Mutating a minibinder against a TetR-type protein

The target was an HTH tetR-type domain-containing protein from Betaproteobacteria, with the sequence: MKQPLPPTPVPARRRPQQSRARQTSLALQHAFVRLLPERGFDALTIREIVDVAGTGLGSFYEYFANKDDLARVSVHLRSKTLLEAMRGAVAAQTGQPLAQVVRAILLALASAHASHPLEWGAHYALERQVSDPSAYARMYERFVEEWAAALARASDGFAAGPQLEEAARTCHTIAYGLFAHAHIRAYAGSTMADTQAIARQAELALLGYLAQLQAP

The starting design was a minibinder of 65 residues: MRLEEASDGFLYVYDELTDKYYPAGIPADKPDAESLEDAFYAILGENLTPESSEALYKLMKKYLK

Computed backbone of the complex, before any changes:
Amino acid sequence: MKQPLPPTPVPARRRPQQSRARQTSLALQHAFVRLLPERGFDALTIREIVDVAGTGLGSFYEYFANKDDLARVSVHLRSKTLLEAMRGAVAAQTGQPLAQVVRAILLALASAHASHPLEWGAHYALERQVSDPSAYARMYERFVEEWAAALARASDGFAAGPQLEEAARTCHTIAYGLFAHAHIRAYAGSTMADTQAIARQAELALLGYLAQLQAP
Amino acid sequence: MRLEEASDGFLYVYDELTDKYYPAGIPADKPDAESLEDAFYAILGENLTPESSEALYKLMKKYLK
């Protein structure tokens, strides 16, 4: 059964103008991301977050119901930055050979991680702590779709179908695993991940896999 | 909370607990799961009470697989 038509519309705001609430929410997120590597999620306090954000102690709860919600938004936004870096690389590589497409994606991912490697280690650790399995799976599938588009558009790539789907999923799974675990291990050991070395290992793994998959 | 189309042709999240509308920024004739999820996470950082936050997670489960 369809629901009744909605009531007379409120005055239309297709999107709100830049609001103080939105600006304060972003400041809290920036503070959270900066503090997270040093403090870890469990030890990081709301007072520390608001102090760095330049907001009052009581203001946190005016924007987020709890620290977990802030963390989940942070994980989502940070994962999107990798997705957008990948999309940019894929858009630039239409019709290029498969090896060049794969290399371009991996270099874009490496570049995105290299700017703040400790924050990425903390991000991946946080993701494992606060992301529910459905949210993780939905973001995972966004990356798989981008890999599929990339592999389909390469001049020597894959035709639509189950092999393309399998290849895309495996490429994302391998690339994610190599970047995420290298950053978590470095974070746990108070060291810096070598994003260029990660990209080189990922390239070897993916091109080897794809070559075997395409072999007669 | 529920997802509603307004007369401007766009989707809004209506929170009946607070009687507030949050624009999703998505045309009602072109909703996709990625855009809906991004909108829901943007709304999650928009001054929600604990009860409204929980209602938003339930809405996410309804529309996002």

The site on the target combined a basic patch (K80, R87, R138 and R142), a helical surface (D69, R72, V73 and H76) and the neighbouring stretch from E62 to A65. The binder's first helix presented E34, E37 and D38 to the basic patch and laid Y41 and L44 against the helical surface. The following loop paired with the backbone of target Y63, and the second helix reached target A65, D69, R72 and R138. All structures and effects on binding described here were computed, and none was measured in an experiment.

The first trial introduced P50Q into the binder's second helix, and it was predicted to improve binding. Proline had rested against target A65, whereas glutamine formed a hydrogen bond with target N66. A flexible amide can reach a polar partner in a way that a proline ring cannot, which may explain the gain. The mutation was kept.

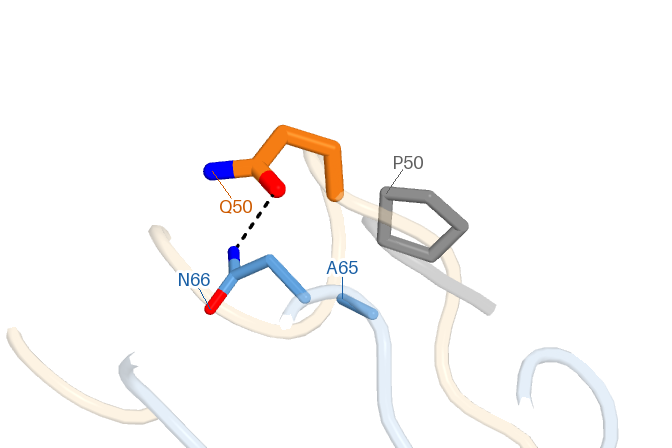
Binder mutation P50Q is shown with the old side chain in gray, the new one in orange, and target A65 and N66 in blue. In every panel, a dashed line is a polar contact in that particular model; some don't hold up in repeat predictions, and the text doesn't count them.

For the E5L and G45N variant of trial 2, the modelled interface was far worse than that of the best design so far. Binder E5 had lain against target L5, and G45 had only grazed target S25, Y63, F64 and V73. The variant could not be placed reliably on the target, so there were no new contacts to show which mutation did the harm. Both were discarded.

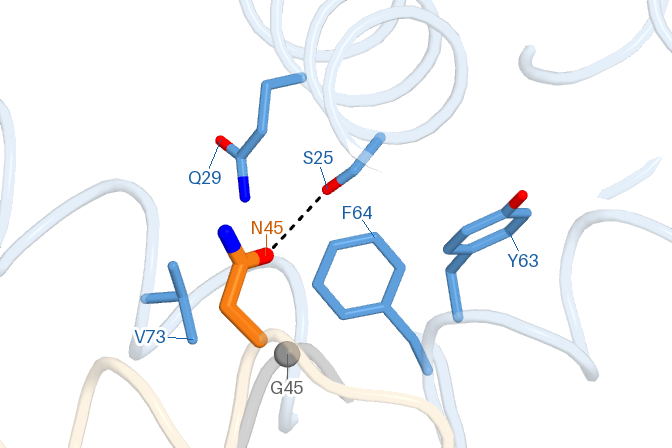
Binder mutation G45N is shown with target S25, Q29, Y63, F64 and V73.

With A42E and Y57F in trial 3, interaction with the target was expected to be strongly disfavoured. Binder A42 had lacked a steady partner, while Y57 had packed against and hydrogen-bonded to target D69 and R72. Phenylalanine lacks the hydroxyl for such bonds, but no dependable complex emerged, and this loss could not be separated from the added charge at position 42. The pair was set aside.

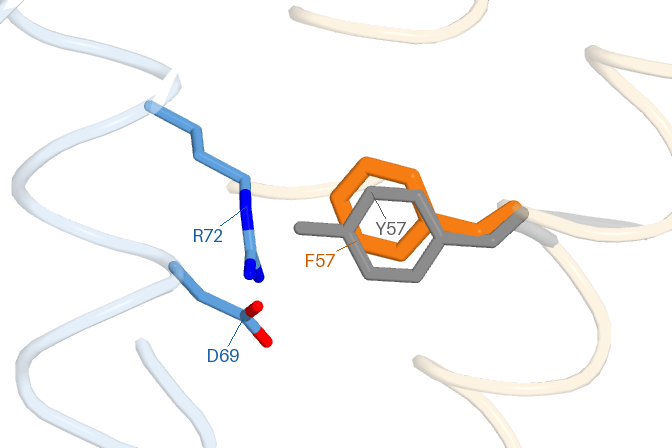
Binder mutation Y57F is shown with target D69 and R72.

Trial 4 combined Y41Q, E46Y, L48W and L64Y, giving a binder predicted to be much poorer than the best design so far. Binder Y41 had covered target R72, V73 and H76, and E46 had paired with the backbone of target Y63. Binder L48 had brushed target A65, and L64 had leaned on target R138. Losing the ring at position 41 was a plausible cost, but with four mutations and no trustworthy binding arrangement, the cause remained open. None was retained.

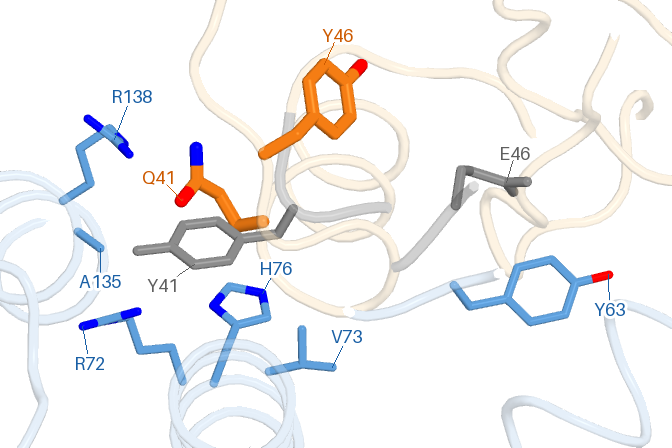
Binder mutations Y41Q and E46Y are shown with target Y63, R72, V73, H76, A135 and R138.

Introduced together in trial 5, G45Q and K61N improved predicted binding. Where glycine had offered almost no surface, Q45 hydrogen-bonded to target S25 and packed against target F64 and V73. Binder K61 had held no steady contact, but N61 hydrogen-bonded to target R138, a residue that lysine would tend to repel. Either mutation or both could have supplied the gain, which came despite the loss of the hydrogen bond from binder Y57 to target R72. Both were carried forward with P50Q.

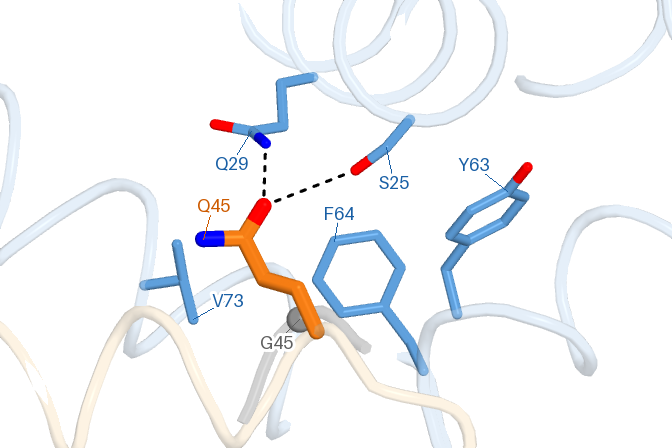
Binder mutation G45Q is shown with target S25, Q29, Y63, F64 and V73.

For the E5K, F10K, Q45G and Y57F variant of trial 6, computed binding was far worse. Neither lysine found a steady partner. Glycine at position 45 gave up the hydrogen bond to target S25 and most of the nearby packing, while F57 stayed against target R72 but lost target D69. These losses probably outweighed a new hydrogen bond from binder N61 to target D132, although their separate costs were unknown. The variant was dropped.

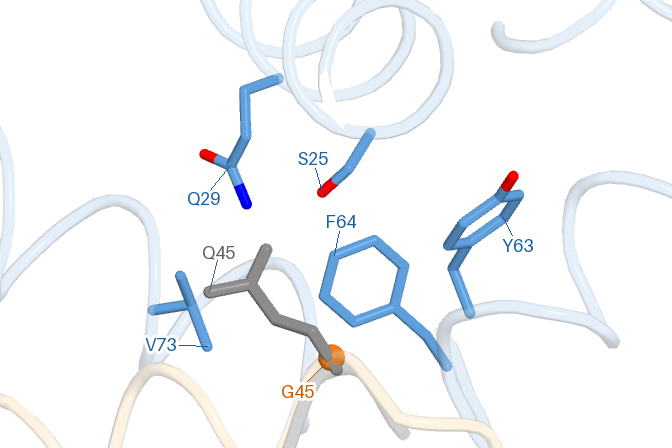
Binder mutation Q45G is shown with target S25, Q29, Y63, F64 and V73.

Under Y41F alone, in trial 7, the interaction was predicted to be disfavoured. The ring still lay against target R72, V73 and H76, so its own contacts did not explain the result. Elsewhere, binder N47 lost its backbone pairing with target Y63 and binder Y57 lost its hold on target D69, although binder N61 gained a bond to target D132. The hydroxyl may have helped to seat the binder as a whole, and tyrosine was retained.

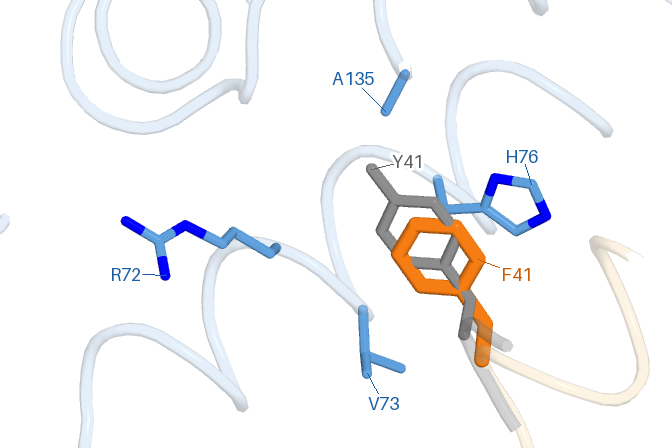
Binder mutation Y41F is shown with target R72, V73, H76 and A135.

Trial 8 placed E4D in the first strand, leaving predicted binding on par with the best design so far. Glutamate had only skimmed target L5, and the shorter aspartate made no lasting contact. With the charge preserved, there was apparently little to lose at this peripheral position. The mutation was not adopted.

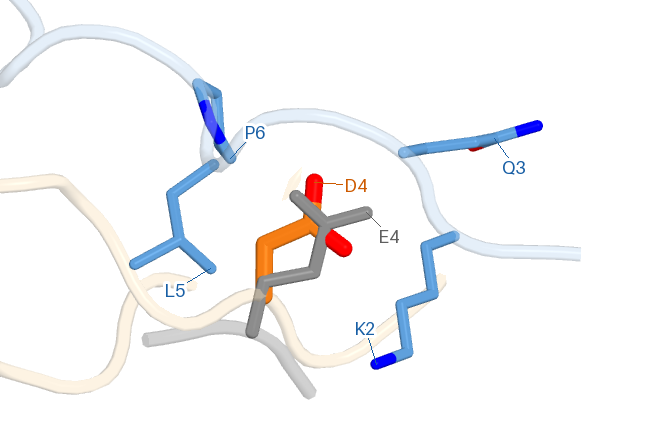
Binder mutation E4D is shown with target K2, Q3, L5 and P6.

Introduced in trial 9, the set G25D, A42E, E46M and Y57F was a predicted improvement for binding. Binder E42 formed a salt bridge with target R22, which alanine could not do, while loop position 25 remained without a steady partner. M46 only brushed target E62 and Y63, in place of the earlier backbone pairing, and F57 kept target R72 but released target D69. Binder M60 and N61 gained packing against target R138 and S134, respectively, and binder Y41 lost contact with target R72.

All four mutations were carried forward. The salt bridge was a plausible contributor, but no mutation could be credited from this trial alone. A42E and Y57F had fared very badly in trial 3, so their effect seemed to depend on the accompanying residues, which now differed at binder positions 25, 45, 46 and 61.

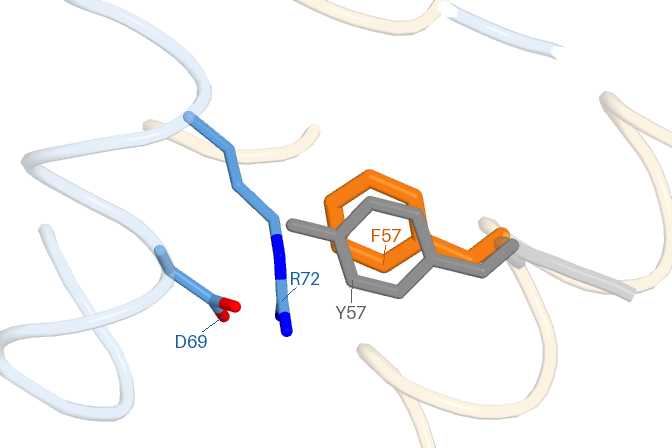
Binder mutation Y57F is shown beside target D69 and R72.

For the E37R, F57L, M60R and L64R variant of trial 10, the interface was predicted to bind far worse. Binder E37 had formed salt bridges with target R138 and R142, M60 and L64 had packed against target R138, and F57 against target R72. The binder now sat differently, with R37 paired to target D69 and with L57, R60 and R64 around target Y63. Three new arginines facing a basic patch probably drove it from its former position. The mutations were rejected.

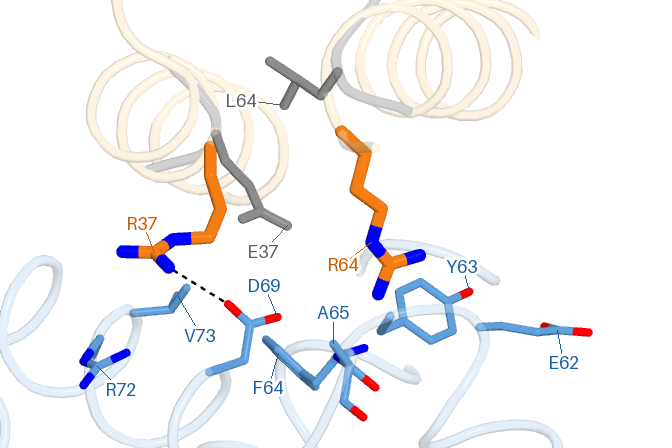
Binder mutations E37R and L64R are shown with target E62 to A65, D69, R72 and V73, with the old binder laid onto the new pose.

With D8N, D25T, L44M and Q50P in trial 11, binding was expected to be strongly disfavoured. Binder M44 kept leucine's contact with target V73, P50 returned to target A65, and T25, like D25, had no steady partner. The clearest change lay along the target's N-terminal segment. Binder N8 lost the hydrogen bond and packing that D8 had made with target T8, binder S7 lost bonds to the backbone of target P6 and T8, and binder E5 left target L5. Release of this segment may have caused the decline, and none of the mutations was kept.

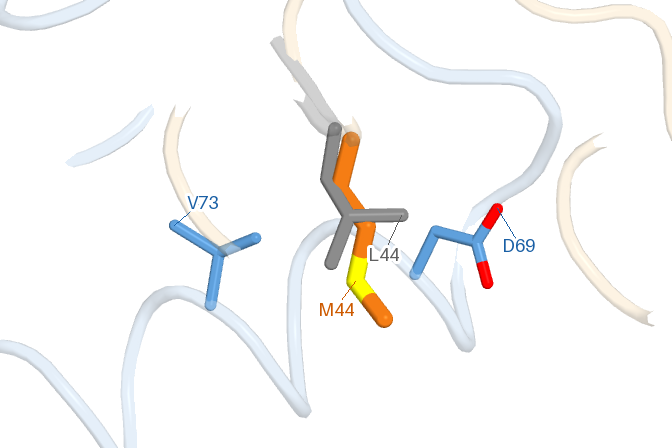
Binder mutation L44M is shown with target D69 and V73.

Trial 12 made E34S and E42R, yielding a much poorer predicted binder than the best design so far. Binder E34 had formed salt bridges with target R87 and R142, whereas serine offered only a hydrogen bond and packing to R142. Reversing the charge at position 42 removed the bridge to target R22. The binder also shifted and lost contacts along the target's N-terminal segment. Both mutations removed acids facing arginines, a likely reason for the result, and both were discarded.

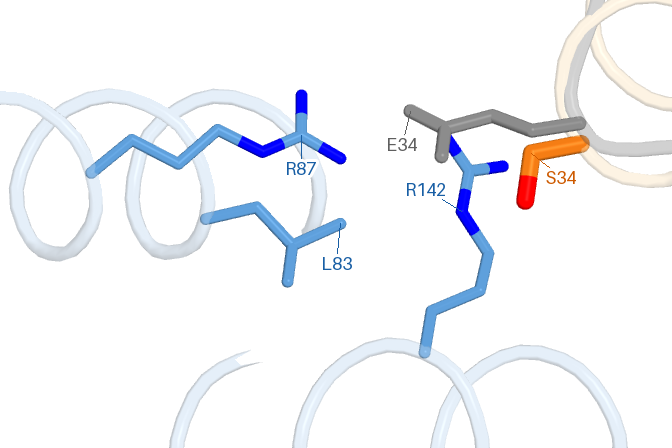
Binder mutation E34S is shown with target L83, R87 and R142.

Introduced in trial 13, E5K and S52G were about neutral for computed binding. Binder K5 lost the packing against target L5, and position 52 had no steady contact before or after. Binder S7 lost its backbone pairing with target P6 and binder M60 left target R138, while binder Y41 regained target R72. The lost contacts were apparently either minor or compensated. The best design so far stayed unchanged.

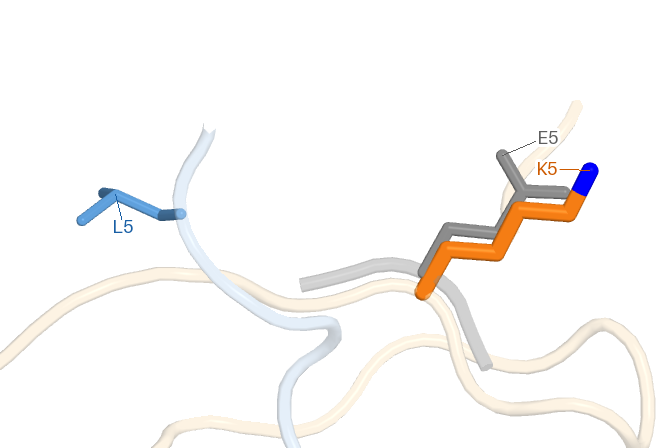
Binder mutation E5K is shown with target L5.

For the M46E variant of trial 14, the modelled interface bound worse. Both side chains made only glancing contact with target E62 and Y63, but the neighbouring binder N47 switched its backbone pairing from target Y63 to E62. An acid close to target E62 may have disturbed the loop. This reversion isolated one mutation from trial 9 and supported keeping methionine.

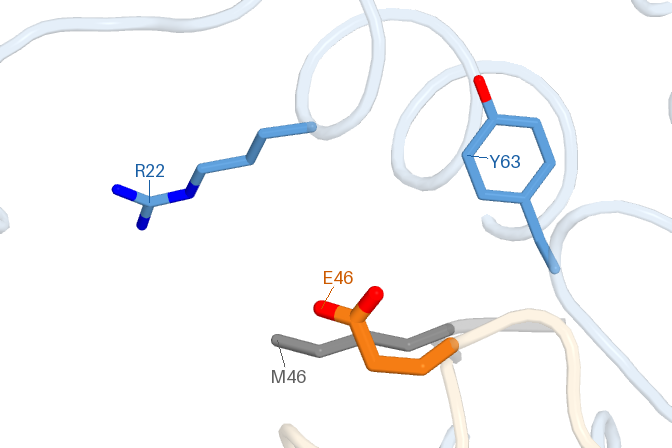
Binder mutation M46E is shown with target R22 and Y63.

Under L44E, in trial 15, the interaction was predicted to be heavily disfavoured. Leucine had packed against target V73, whereas glutamate found no stable contact and the binder took up a different position. A carboxylate was probably costly to bury against a valine, especially near the acidic target D69. Leucine was retained.

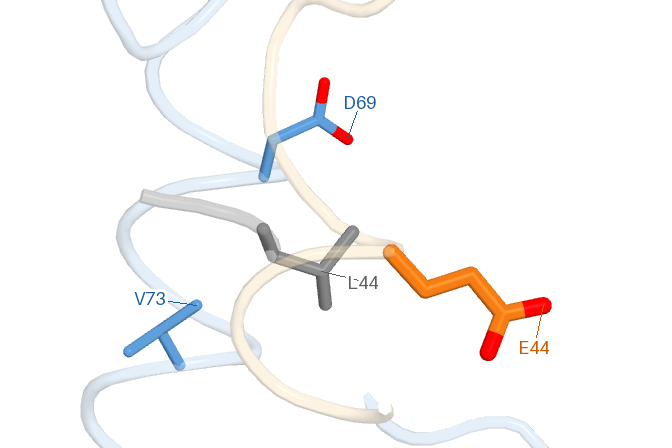
Binder mutation L44E is shown with target D69 and V73.

Trial 16 placed A33D in the first helix, and expected binding was about level with the best design so far. Neither residue engaged the target steadily, although binder M60 lost its contact with target R138. An extra acid seemed to bring no benefit without a partner, and the mutation was not adopted.

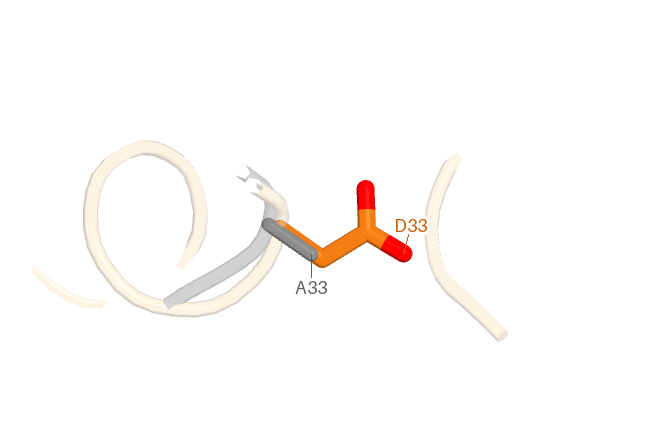
Binder mutation A33D is shown, with no target residue close enough to be drawn.

The best design overall came from trial 9 and carried G25D, A42E, G45Q, E46M, P50Q, Y57F and K61N. It was predicted to bind far better than the starting design, and its interface was modelled with confidence. Its sequence was: MRLEEASDGFLYVYDELTDKYYPADIPADKPDAESLEDAFYEILQMNLTQESSEALFKLMNKYLK

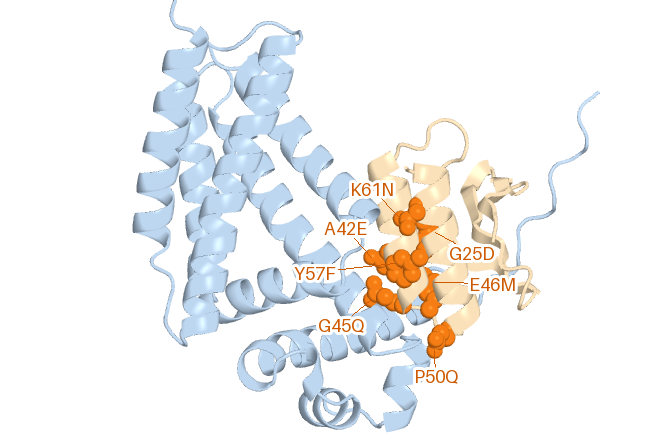
The whole final complex is shown with the target in pale blue, the binder in pale orange and the side chains that differ from the start as orange spheres.

Against this target, the predictions favoured acids at binder positions 34, 37 and 38 to meet target K80, R87, R138 and R142 and, in the final background, at position 42 to meet target R22. They favoured tyrosine at position 41 and a nonpolar leucine at 44 over target V73, with glutamine at 45 adding packing and hydrogen bonds to target S25 and Q29. Methionine was preferred to glutamate at 46, beside the backbone pairing of binder N47 with target Y63. In the second helix, the preferred design had glutamine at 50, serine at 53 for target D69, an aromatic ring at 57 against target R72, and nonpolar residues at 60 and 64 with asparagine at 61 around target R138. Binder S7, D8, Y12 and Y21 held the target's N-terminal segment. The predictions argued against an acid at 44 and against removing the hydroxyl at 41, as well as against combinations that turned arginines toward the target's basic residues or loosened the hold on its N-terminal segment.